A methionine sits in the middle of a long target loop, with an aspartate a little farther along and helical and strand residues nearby. This site belongs to a DUF3303 domain-containing protein, and the binder is an 84-residue helical minibinder. All structures and binding effects described here are computed predictions, not measurements.

Target sequence: MVIETFKAGLKPVGERFARSGRMLPDNVSYIASWMESSGARCFQIMEAPNVKALTPWLDFWGDIVEFEVVPVQTSADFWAARKG

Starting binder: QSAFRRELERLKAAARRNPRDREALRAFLKYARDNGHGGAFDYFLQGKPMPFAKSVYRLLREIVKEHPEARPLIEEVIRELLAQ

This is the structural model for those sequences.
């Protein structure tokens, strides 16, 4: 998961997204995202082989977005591992 | 992502068979843009290296290497797609 803070507001993010798209690396898959109701942050789930795979994408957006990277798994996978 | 890559390669192959076919080229580039890879076009237009692996950028470079005469048409179609 990434938590995206729009440090320059919504406008530059919206403009770049409209022109460029999400621009995820080839080995990173978008799953879903949710906007915080204030519009200040976005919570996005992606699948990647490792955190390093995100680095150039974080840099691509890093002038207008501040990121927190939170490694996650599904709750089902988390609990299944504890039963086995 | 495998479905995306398969379709991208199919559209690229069609454009590569006839590099003067503006409609085939537009279909390839439009598909790439509509799937969130439009930012690769700016790197291609500026002659800048991509900071991470992007199949769209690599495939455009391959077409121009094989058919240098196609570059003006590719750039024209890219500019039209980015203006939408």
């Amino acid at each position: 998961m990434v938590i995206e803070t729009f440090k320059a507001g919504l406008k530059p993010v919206g403009e770049r997204f409209a022109r460029s798209g999400r621009m995820l690396p080839d080995n990173v898959s978008y799953i879903a995202s949710w906007m915080e109701s204030s519009g200040a942050r976005c919570f996005q789930i992606m699948e990647a082989p490792n955190v390093k795979a995100l680095t150039p994408w974080l840099d691509f957006w890093g002038d207008i977005v501040e990121f927190e990277v939170v490694p996650v798994q599904t709750s089902a996978d988390f609990w299944a591992a504890r039963k086995g | 992502q495998s479905a995306f890559r398969r379709e991208l390669e199919r559209l690229k192959a069609a454009a590569r068979r006839n590099p003067r076919d503006r409609e085939a080229l537009r279909a390839f580039l439009k598909y790439a843009r509509d799937n969130g890879h439009g930012g690769a076009f700016d790197y291609f237009l500026q002659g800048k290296p991509m900071p991470f692996a992007k199949s769209v950028y690599r495939l455009l470079r391959e077409i121009v290497k094989e058919h240098p005469e196609a570059r003006p048409l590719i750039e024209e179609v890219i500019r039209e797609l980015l203006a939408q």

At the start, binder Gly36 makes backbone hydrogen bonds with that methionine, target Met23, and its neighbor Arg22. Binder Lys54 and Ser55 engage the aspartate, target Asp26, while binder Asp42 forms a salt bridge with target Arg19. Each step mutates the best design so far, called the reference, and is compared with it. Mutations carry forward only when a variant becomes the reference.

## Step 1: Tyr43Leu and Ala53Ile

Binder Tyr43, in helix 3, grazes target Phe60, and the loop residue Ala53 just reaches target Asp26. The variant ranks far lower than the starting design and has no reliable pose. Either losing the aromatic ring or crowding the loop with a branched side chain could be responsible.

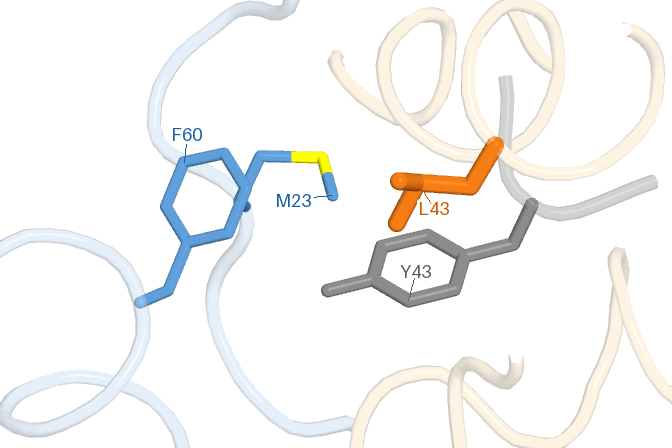
Tyr43Leu near target Met23 and Phe60, with the old side chain gray, the new one orange and target residues blue. Each close-up shows one of several predicted models, with close polar atoms joined by dashes; some don't hold up in repeat predictions, and the text doesn't count them.

## Step 2: Tyr43His, Phe52Val, Ala53Leu and Ser55Glu

The same two positions change along with Phe52, which rests on target Pro25 and Pro56, and Ser55, which hydrogen-bonds to target Asp26. This combination is predicted to bind much worse, and its placement is uncertain. Valine may be too short to cover the prolines, and glutamate may repel Asp26, but the effects cannot be separated.

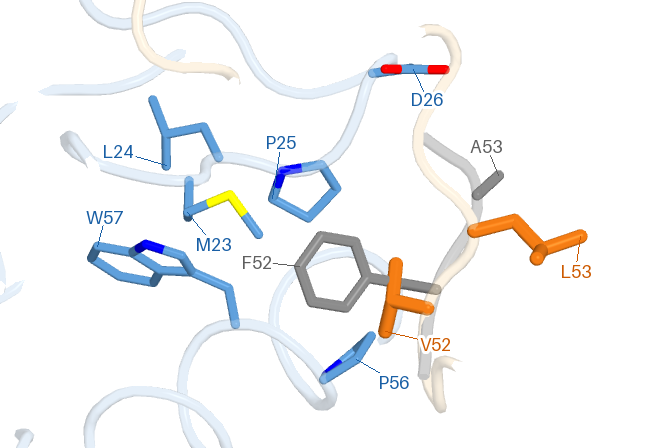
Phe52Val and Ala53Leu laid onto the earlier pose, near target Pro25, Asp26 and Pro56.

## Step 3: Asn35Leu, Gly38Glu, Ala53Gly and Lys54Asn

Asn35, in helix 2, has no steady partner, while Gly38 makes a backbone hydrogen bond with target Ser20. Ala53 brushes target Asp26, and Lys54 forms a salt bridge with that aspartate and bonds to the backbone of target Leu24. The variant ranks higher and becomes the reference.

The pose shifts. Leu35 pairs its backbone with target Tyr30, and Glu38 lies against target Gly21 and bonds to the Arg22 backbone. Binder Ser2 and Phe4 reach target Glu47. Meanwhile, Gly53 and Asn54 make little contact, and Gly36 loses its bonds to target Arg22 and Met23. The added hold on the target's strands may outweigh these losses, though no single mutation can take the credit.

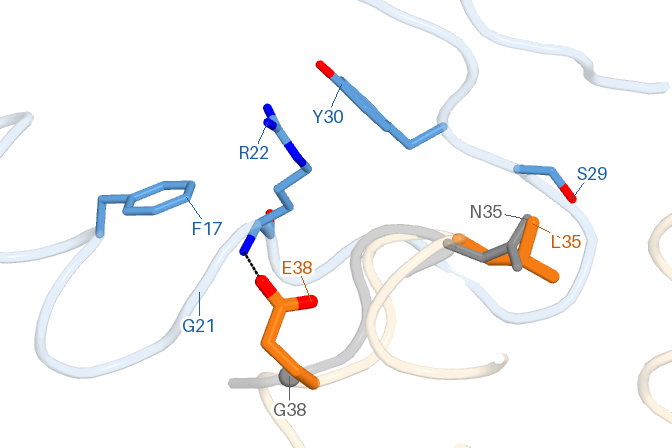
Gly38Glu and Asn35Leu near target Gly21, Arg22 and Tyr30, with the old binder laid onto the new pose.

## Step 4: Leu35Ala

Leu35 holds target Tyr30 through a backbone hydrogen bond. Trimming it to alanine is predicted to be about neutral, so the reference keeps leucine. Ala35 preserves the bond and sits against target Ser29, although the binder's contacts with target Glu47 lapse. A large side chain seems unnecessary here.

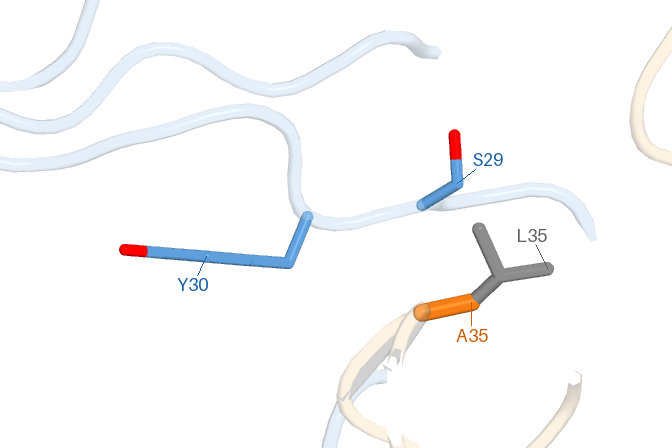
Leu35Ala beside target Ser29 and Tyr30.

## Step 5: Phe4Ala and His37Phe

Phe4, in helix 1, covers target Ser29, Ile31 and Glu47. His37, in helix 3, lies against target Leu24 and Asp26 and hydrogen-bonds to the backbone of Pro25 and Val28. Together the mutations are predicted to be strongly deleterious, leaving no dependable pose. Alanine removes a broad packing surface and phenylalanine lacks histidine's hydrogen-bonding nitrogens, so both may contribute.

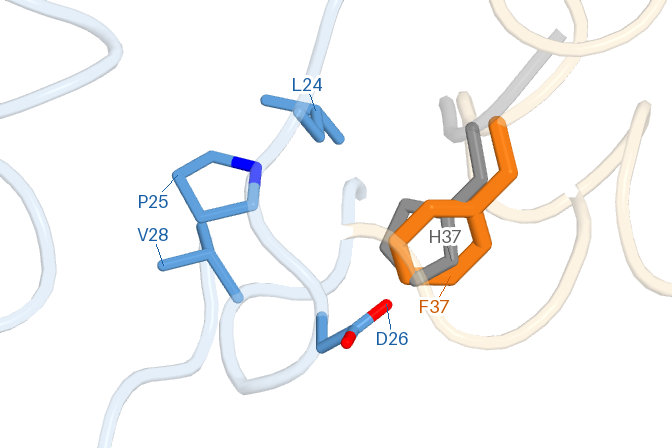
His37Phe among target Leu24, Pro25, Asp26 and Val28.

## Step 6: Leu35Ala and Asn54Tyr

Leu35 bonds to the backbone of target Tyr30, and Asn54, in helix 4, lightly touches target Leu24 and Asp26. The pair ranks far lower, with no convincing placement. Since Leu35Ala alone changes little, suspicion falls on the tyrosine, whose rigid ring may not fit beside the target loop.

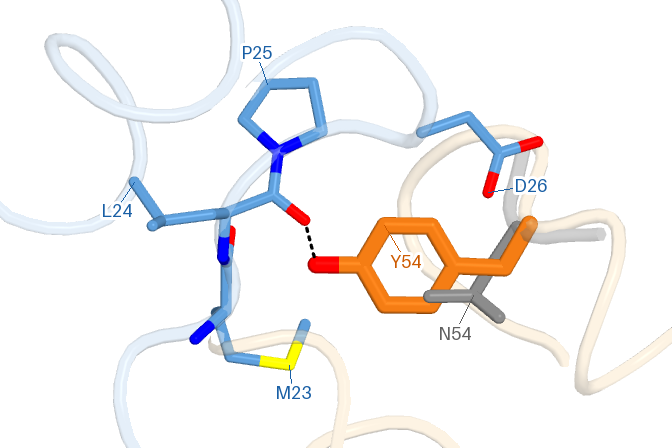
Asn54Tyr beside the target loop from Met23 to Asp26.

## Step 7: Leu35Gln

A polar amide replaces the leucine whose backbone pairs with target Tyr30. The variant is predicted to bind worse. Gln35 keeps the bond, while Ser2 and Phe4 lose target Glu47. The neutral alanine variant loses those contacts too, so they do not explain the result; the position may simply prefer a nonpolar side chain.

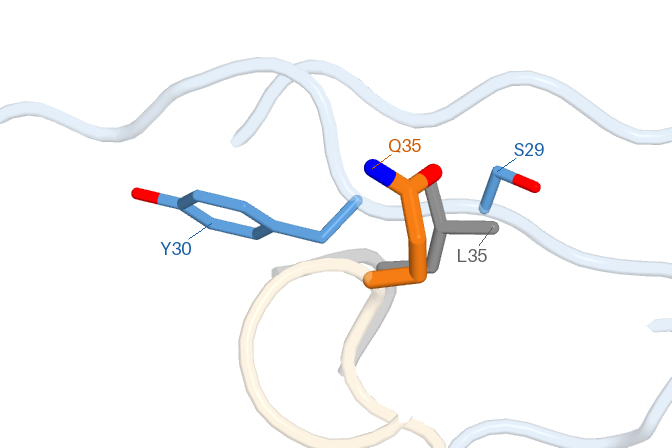
Leu35Gln next to target Ser29 and Tyr30.

## Step 8: Asp34Leu, Glu38Arg, Gly39Asp and Phe52Asp

Asp34 skims target Tyr30, Glu38 engages target Gly21 and Arg22, Gly39 bonds to the backbone of target Ser20, and Phe52 leans on target Met23 and Pro56. This set ranks much lower, and no clear pose emerges. Putting a charge against a nonpolar patch makes Phe52Asp a plausible cause, though the charge reversal at 38 or the other mutations could also matter.

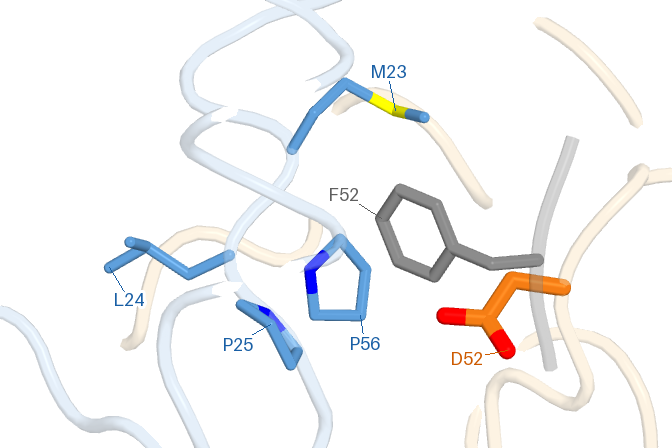
Phe52Asp laid onto the earlier pose, near target Met23, Pro25 and Pro56.

## Step 9: Phe52Trp and Asn54Lys

Phe52 contacts target Met23 and Pro56, while Asn54 only brushes target Leu24 and Asp26. The two mutations are predicted to be beneficial, and both enter the reference.

Trp52 spreads across target Met23, Pro25, Pro56 and Phe60 and hydrogen-bonds to the Met23 backbone. Lys54 bonds to target Asp26 through its own backbone, without restoring the original salt bridge. Binder Pro51 loses its packing, and Gly39 its bond to target Ser20. Tryptophan's larger ring system and NH donor probably suit a nonpolar patch edged by exposed backbone, but lysine may share the credit.

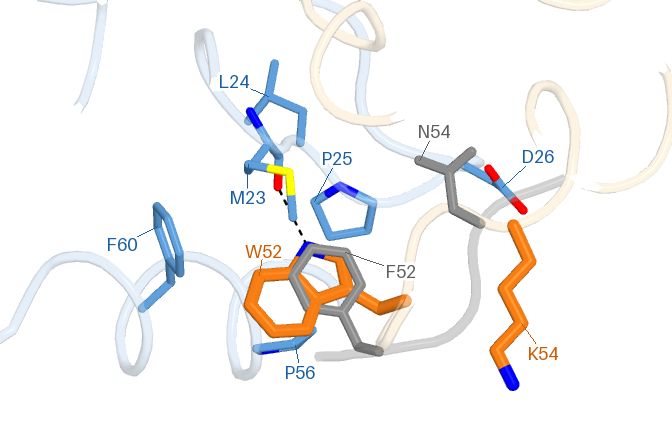
Phe52Trp and Asn54Lys with target Met23, Pro25, Asp26, Pro56 and Phe60.

## Step 10: Trp52Phe and Gly53Pro

Trp52 fills the patch around target Met23, and Gly53 skirts target Leu24, Pro25 and Asp26. Changing both gives a design that ranks lower. Phe52 retains most of the packing but loses target Phe60 and the hydrogen bond, while Pro53 only grazes Asp26. The smaller ring, a stiffer loop or both may account for the drop.

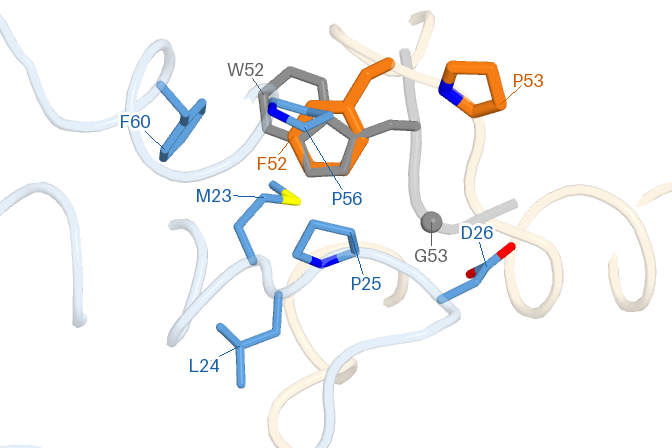
Trp52Phe and Gly53Pro near target Met23, Asp26, Pro56 and Phe60.

## Step 11: Leu35Asn

In this reference, Leu35 rests on target Ser29 as well as bonding to Tyr30. With asparagine, the design is predicted to bind far worse. Both local contacts survive, but helix 1 loses contacts with target Ile31 and Glu47. Asparagine is polar and a poorer helix former than leucine, alanine or glutamine, so it may unsettle helix 2 and the neighboring structure.

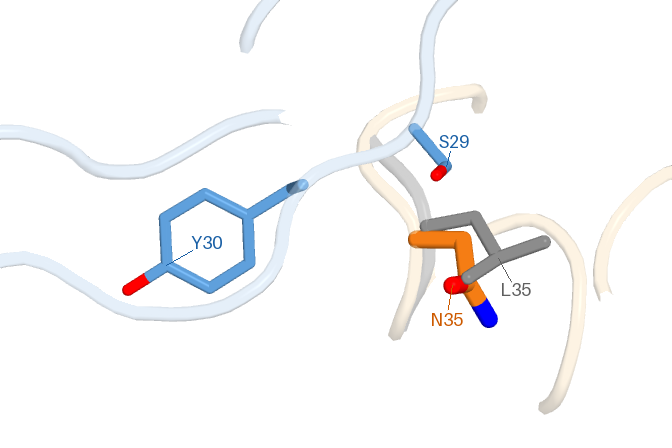
Leu35Asn alongside target Ser29 and Tyr30.

## Step 12: Glu38Trp and Gly39Met

Glu38 sits against target Gly21 and bonds to the Arg22 backbone, while Gly39 lightly meets target Ser20 and Met23. Enlarging both is predicted to be highly deleterious, and the binder cannot be placed with confidence. Helix 3 probably passes too close to the target loop to accommodate so much bulk.

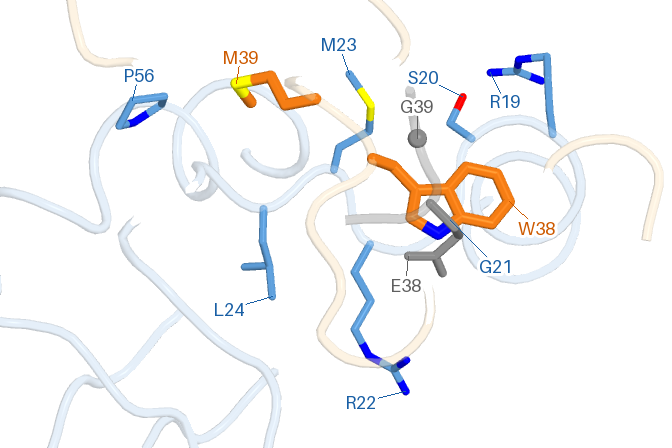
Glu38Trp and Gly39Met facing target residues Arg19 through Leu24.

## Step 13: His37Phe and Trp52Phe

Both original rings combine packing with hydrogen bonds to the target backbone, His37 at Pro25 and Val28, and Trp52 at Met23. The variant ranks far lower and lacks a trustworthy pose. Both positions stay aromatic, which suggests that ring nitrogens or exact shape matter at one or both.

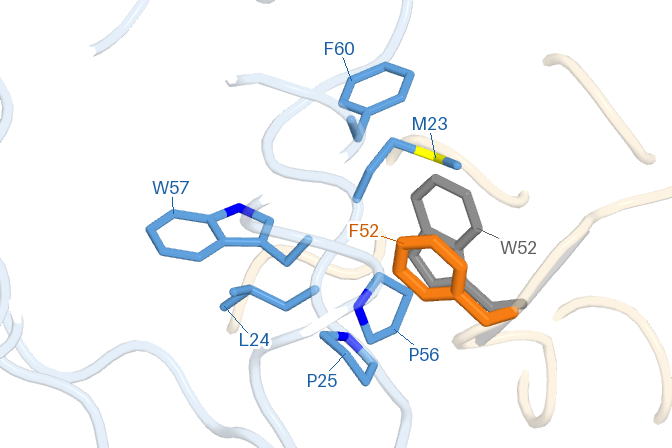
Trp52Phe laid onto the earlier pose, with target Met23, Pro25, Pro56 and Phe60.

## Step 14: Leu35Asn, His37Gln, Phe41Ala and Lys54Asn

Leu35 meets target Ser29 and Tyr30, His37 grips the target loop, and Lys54 bonds to target Asp26. Phe41 has no lasting target contact. The result is predicted to bind much worse, with no well-defined complex. Leu35Asn alone is enough for a large drop, so little can be inferred about the other three.

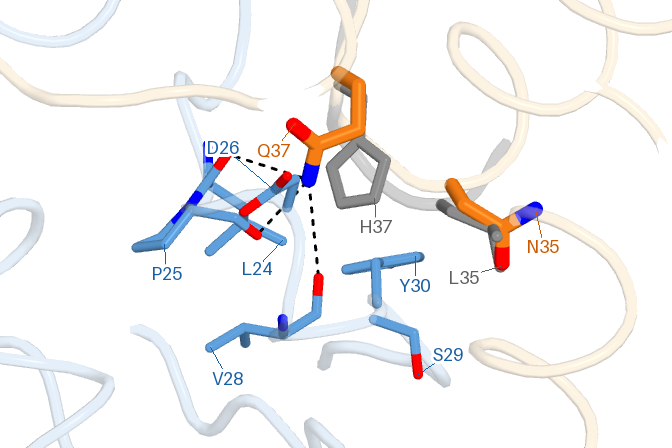
His37Gln and Leu35Asn near target Pro25, Asp26, Val28, Ser29 and Tyr30.

## Step 15: Gly53Pro

Gly53, in glancing contact with target Leu24 through Asp26, now changes alone. The variant ranks far lower. Pro53 hardly meets the target, but neighboring Trp52 loses its bond to target Met23 and its packing against Pro25, despite new hydrogen bonds elsewhere. Proline's restricted backbone may misalign the binder loop. The milder drop in step 10 could reflect phenylalanine having no such bond to keep aligned.

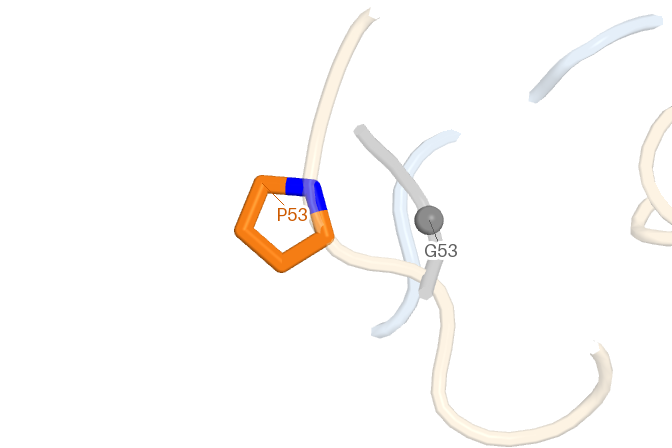
Gly53Pro, with the old binder laid onto the new pose and no target residue close enough to draw.

## Step 16: Asp42Ile

Asp42, in helix 3, has only a faint contact with target Arg19, its salt-bridge partner in the starting design. The isoleucine variant is predicted to bind better and becomes the reference. Ile42 nestles against target Arg19 and Ser20, and Pro51 regains target Met23, although a few contacts with target Leu24 and Ser29 lapse. Arginine has a hydrocarbon stem below its charged tip, which may make a nonpolar neighbor more useful than a poorly placed carboxylate.

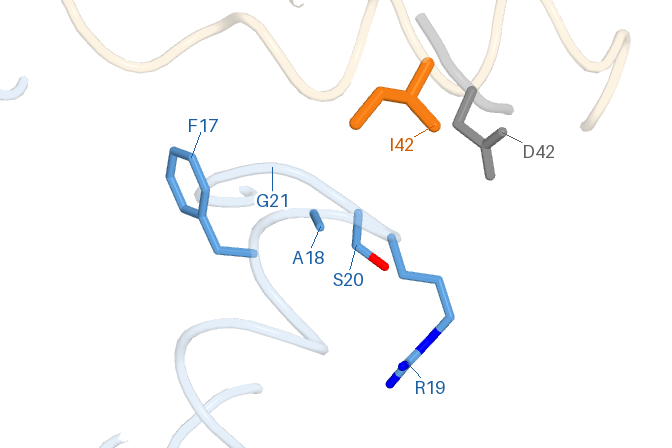
Asp42Ile beside target residues Phe17 through Gly21.

## Step 17: Tyr43Ala and Trp52Phe

Tyr43 now lies against target Met23, and Trp52 both covers that residue and bonds to its backbone. These mutations are predicted to be deleterious. Ala43 makes no steady contact, while Phe52 loses the hydrogen bond yet adds packing with target Leu24 and Trp57. Touching more residues apparently fails to compensate for the missing bond, the missing tyrosine or both.

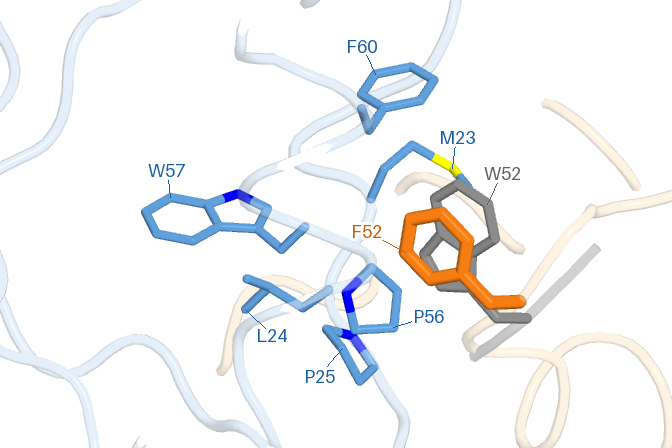
Trp52Phe among target Met23, Leu24, Pro25, Pro56, Trp57 and Phe60.

## Step 18: His37Phe, Gly39Ala, Met50Gly and Trp52Phe

His37 contacts target Asp26 and the Val28 backbone, Gly39 skims target Ser20 and Gly21, and Met50 and Trp52 both press on target Met23. The combination ranks much lower, and its pose is unresolved. It includes the pair from step 13, which may be explanation enough, though removing the Met50 side chain could weaken the packing further.

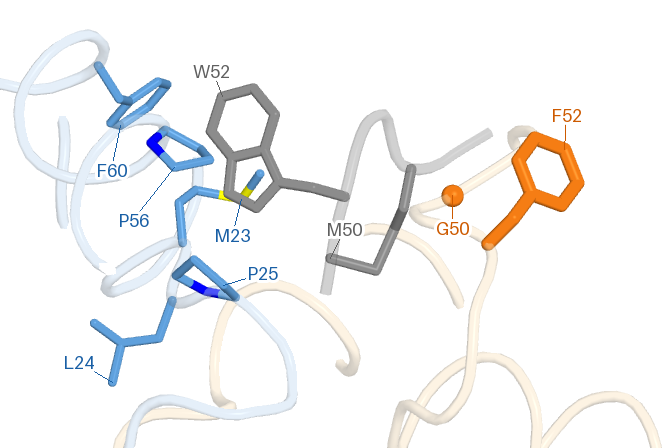
Trp52Phe and Met50Gly laid onto the earlier pose, near target Met23, Pro56 and Phe60.

## Step 19: Leu35Asn and Lys54Asn

Leu35 engages target Ser29 and Tyr30, and the Lys54 backbone bonds to target Asp26. With two asparagines, the design is predicted to bind far worse. Asn35 keeps the local contacts, but Asn54 only brushes the target loop. Helix 1 loses the Ser2 bond to target Glu47 and the Phe4 contact with target Ile31, while Arg5 gains a salt bridge to Asp26. The resemblance to step 11 points toward position 35, without excluding a cost at 54.

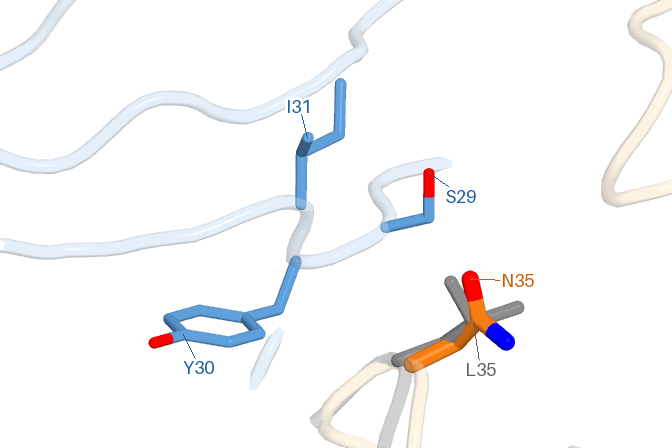
Leu35Asn near target Ser29, Tyr30 and Ile31.

## The resulting design

The best design overall is the reference from step 16, which ranks far higher than the start and has a confidently predicted interface. It carries Asn35Leu, Gly38Glu, Asp42Ile, Phe52Trp and Ala53Gly, with position 54 back at its original lysine.

Final binder: QSAFRRELERLKAAARRNPRDREALRAFLKYARDLGHEGAFIYFLQGKPMPWGKSVYRLLREIVKEHPEARPLIEEVIRELLAQ

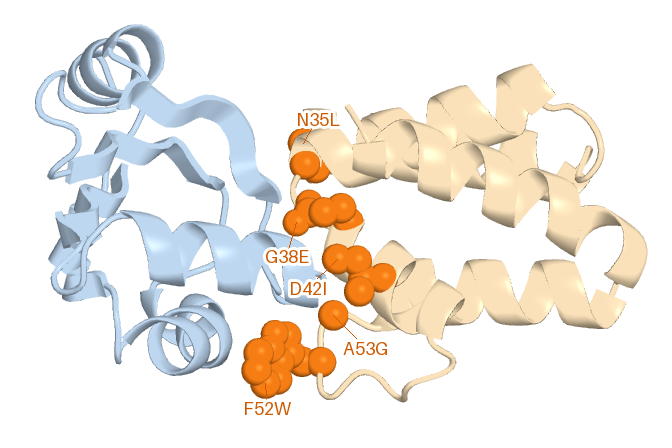
The final complex, with the target pale blue, the binder pale orange and side chains that differ from the start as orange spheres.

The predictions favor a binder that surrounds target Met23 with nonpolar groups while hydrogen-bonding to the exposed backbone of its loop. Tryptophan at binder position 52 does both, supported by Tyr43, Met50 and Pro51. His37 and Glu38 supply polar groups for the target backbone, and Lys54 and Ser55 offer their own backbones to target Asp26. Most of these positions are varied only in combination, so their individual importance is uncertain.

The evidence is more direct on the flanks. Position 42 is predicted to do better with isoleucine than aspartate against target Arg19. Position 35 favors a nonpolar helix former, leucine or alanine, beside target Ser29 and Tyr30, with binder Phe4 covering nearby target Ile31. The predictions argue against amide side chains at 35 and proline at 53 and, more tentatively, against phenylalanine at 37, bulk at 38 and 39, a small or charged residue at 52, and tyrosine at 54.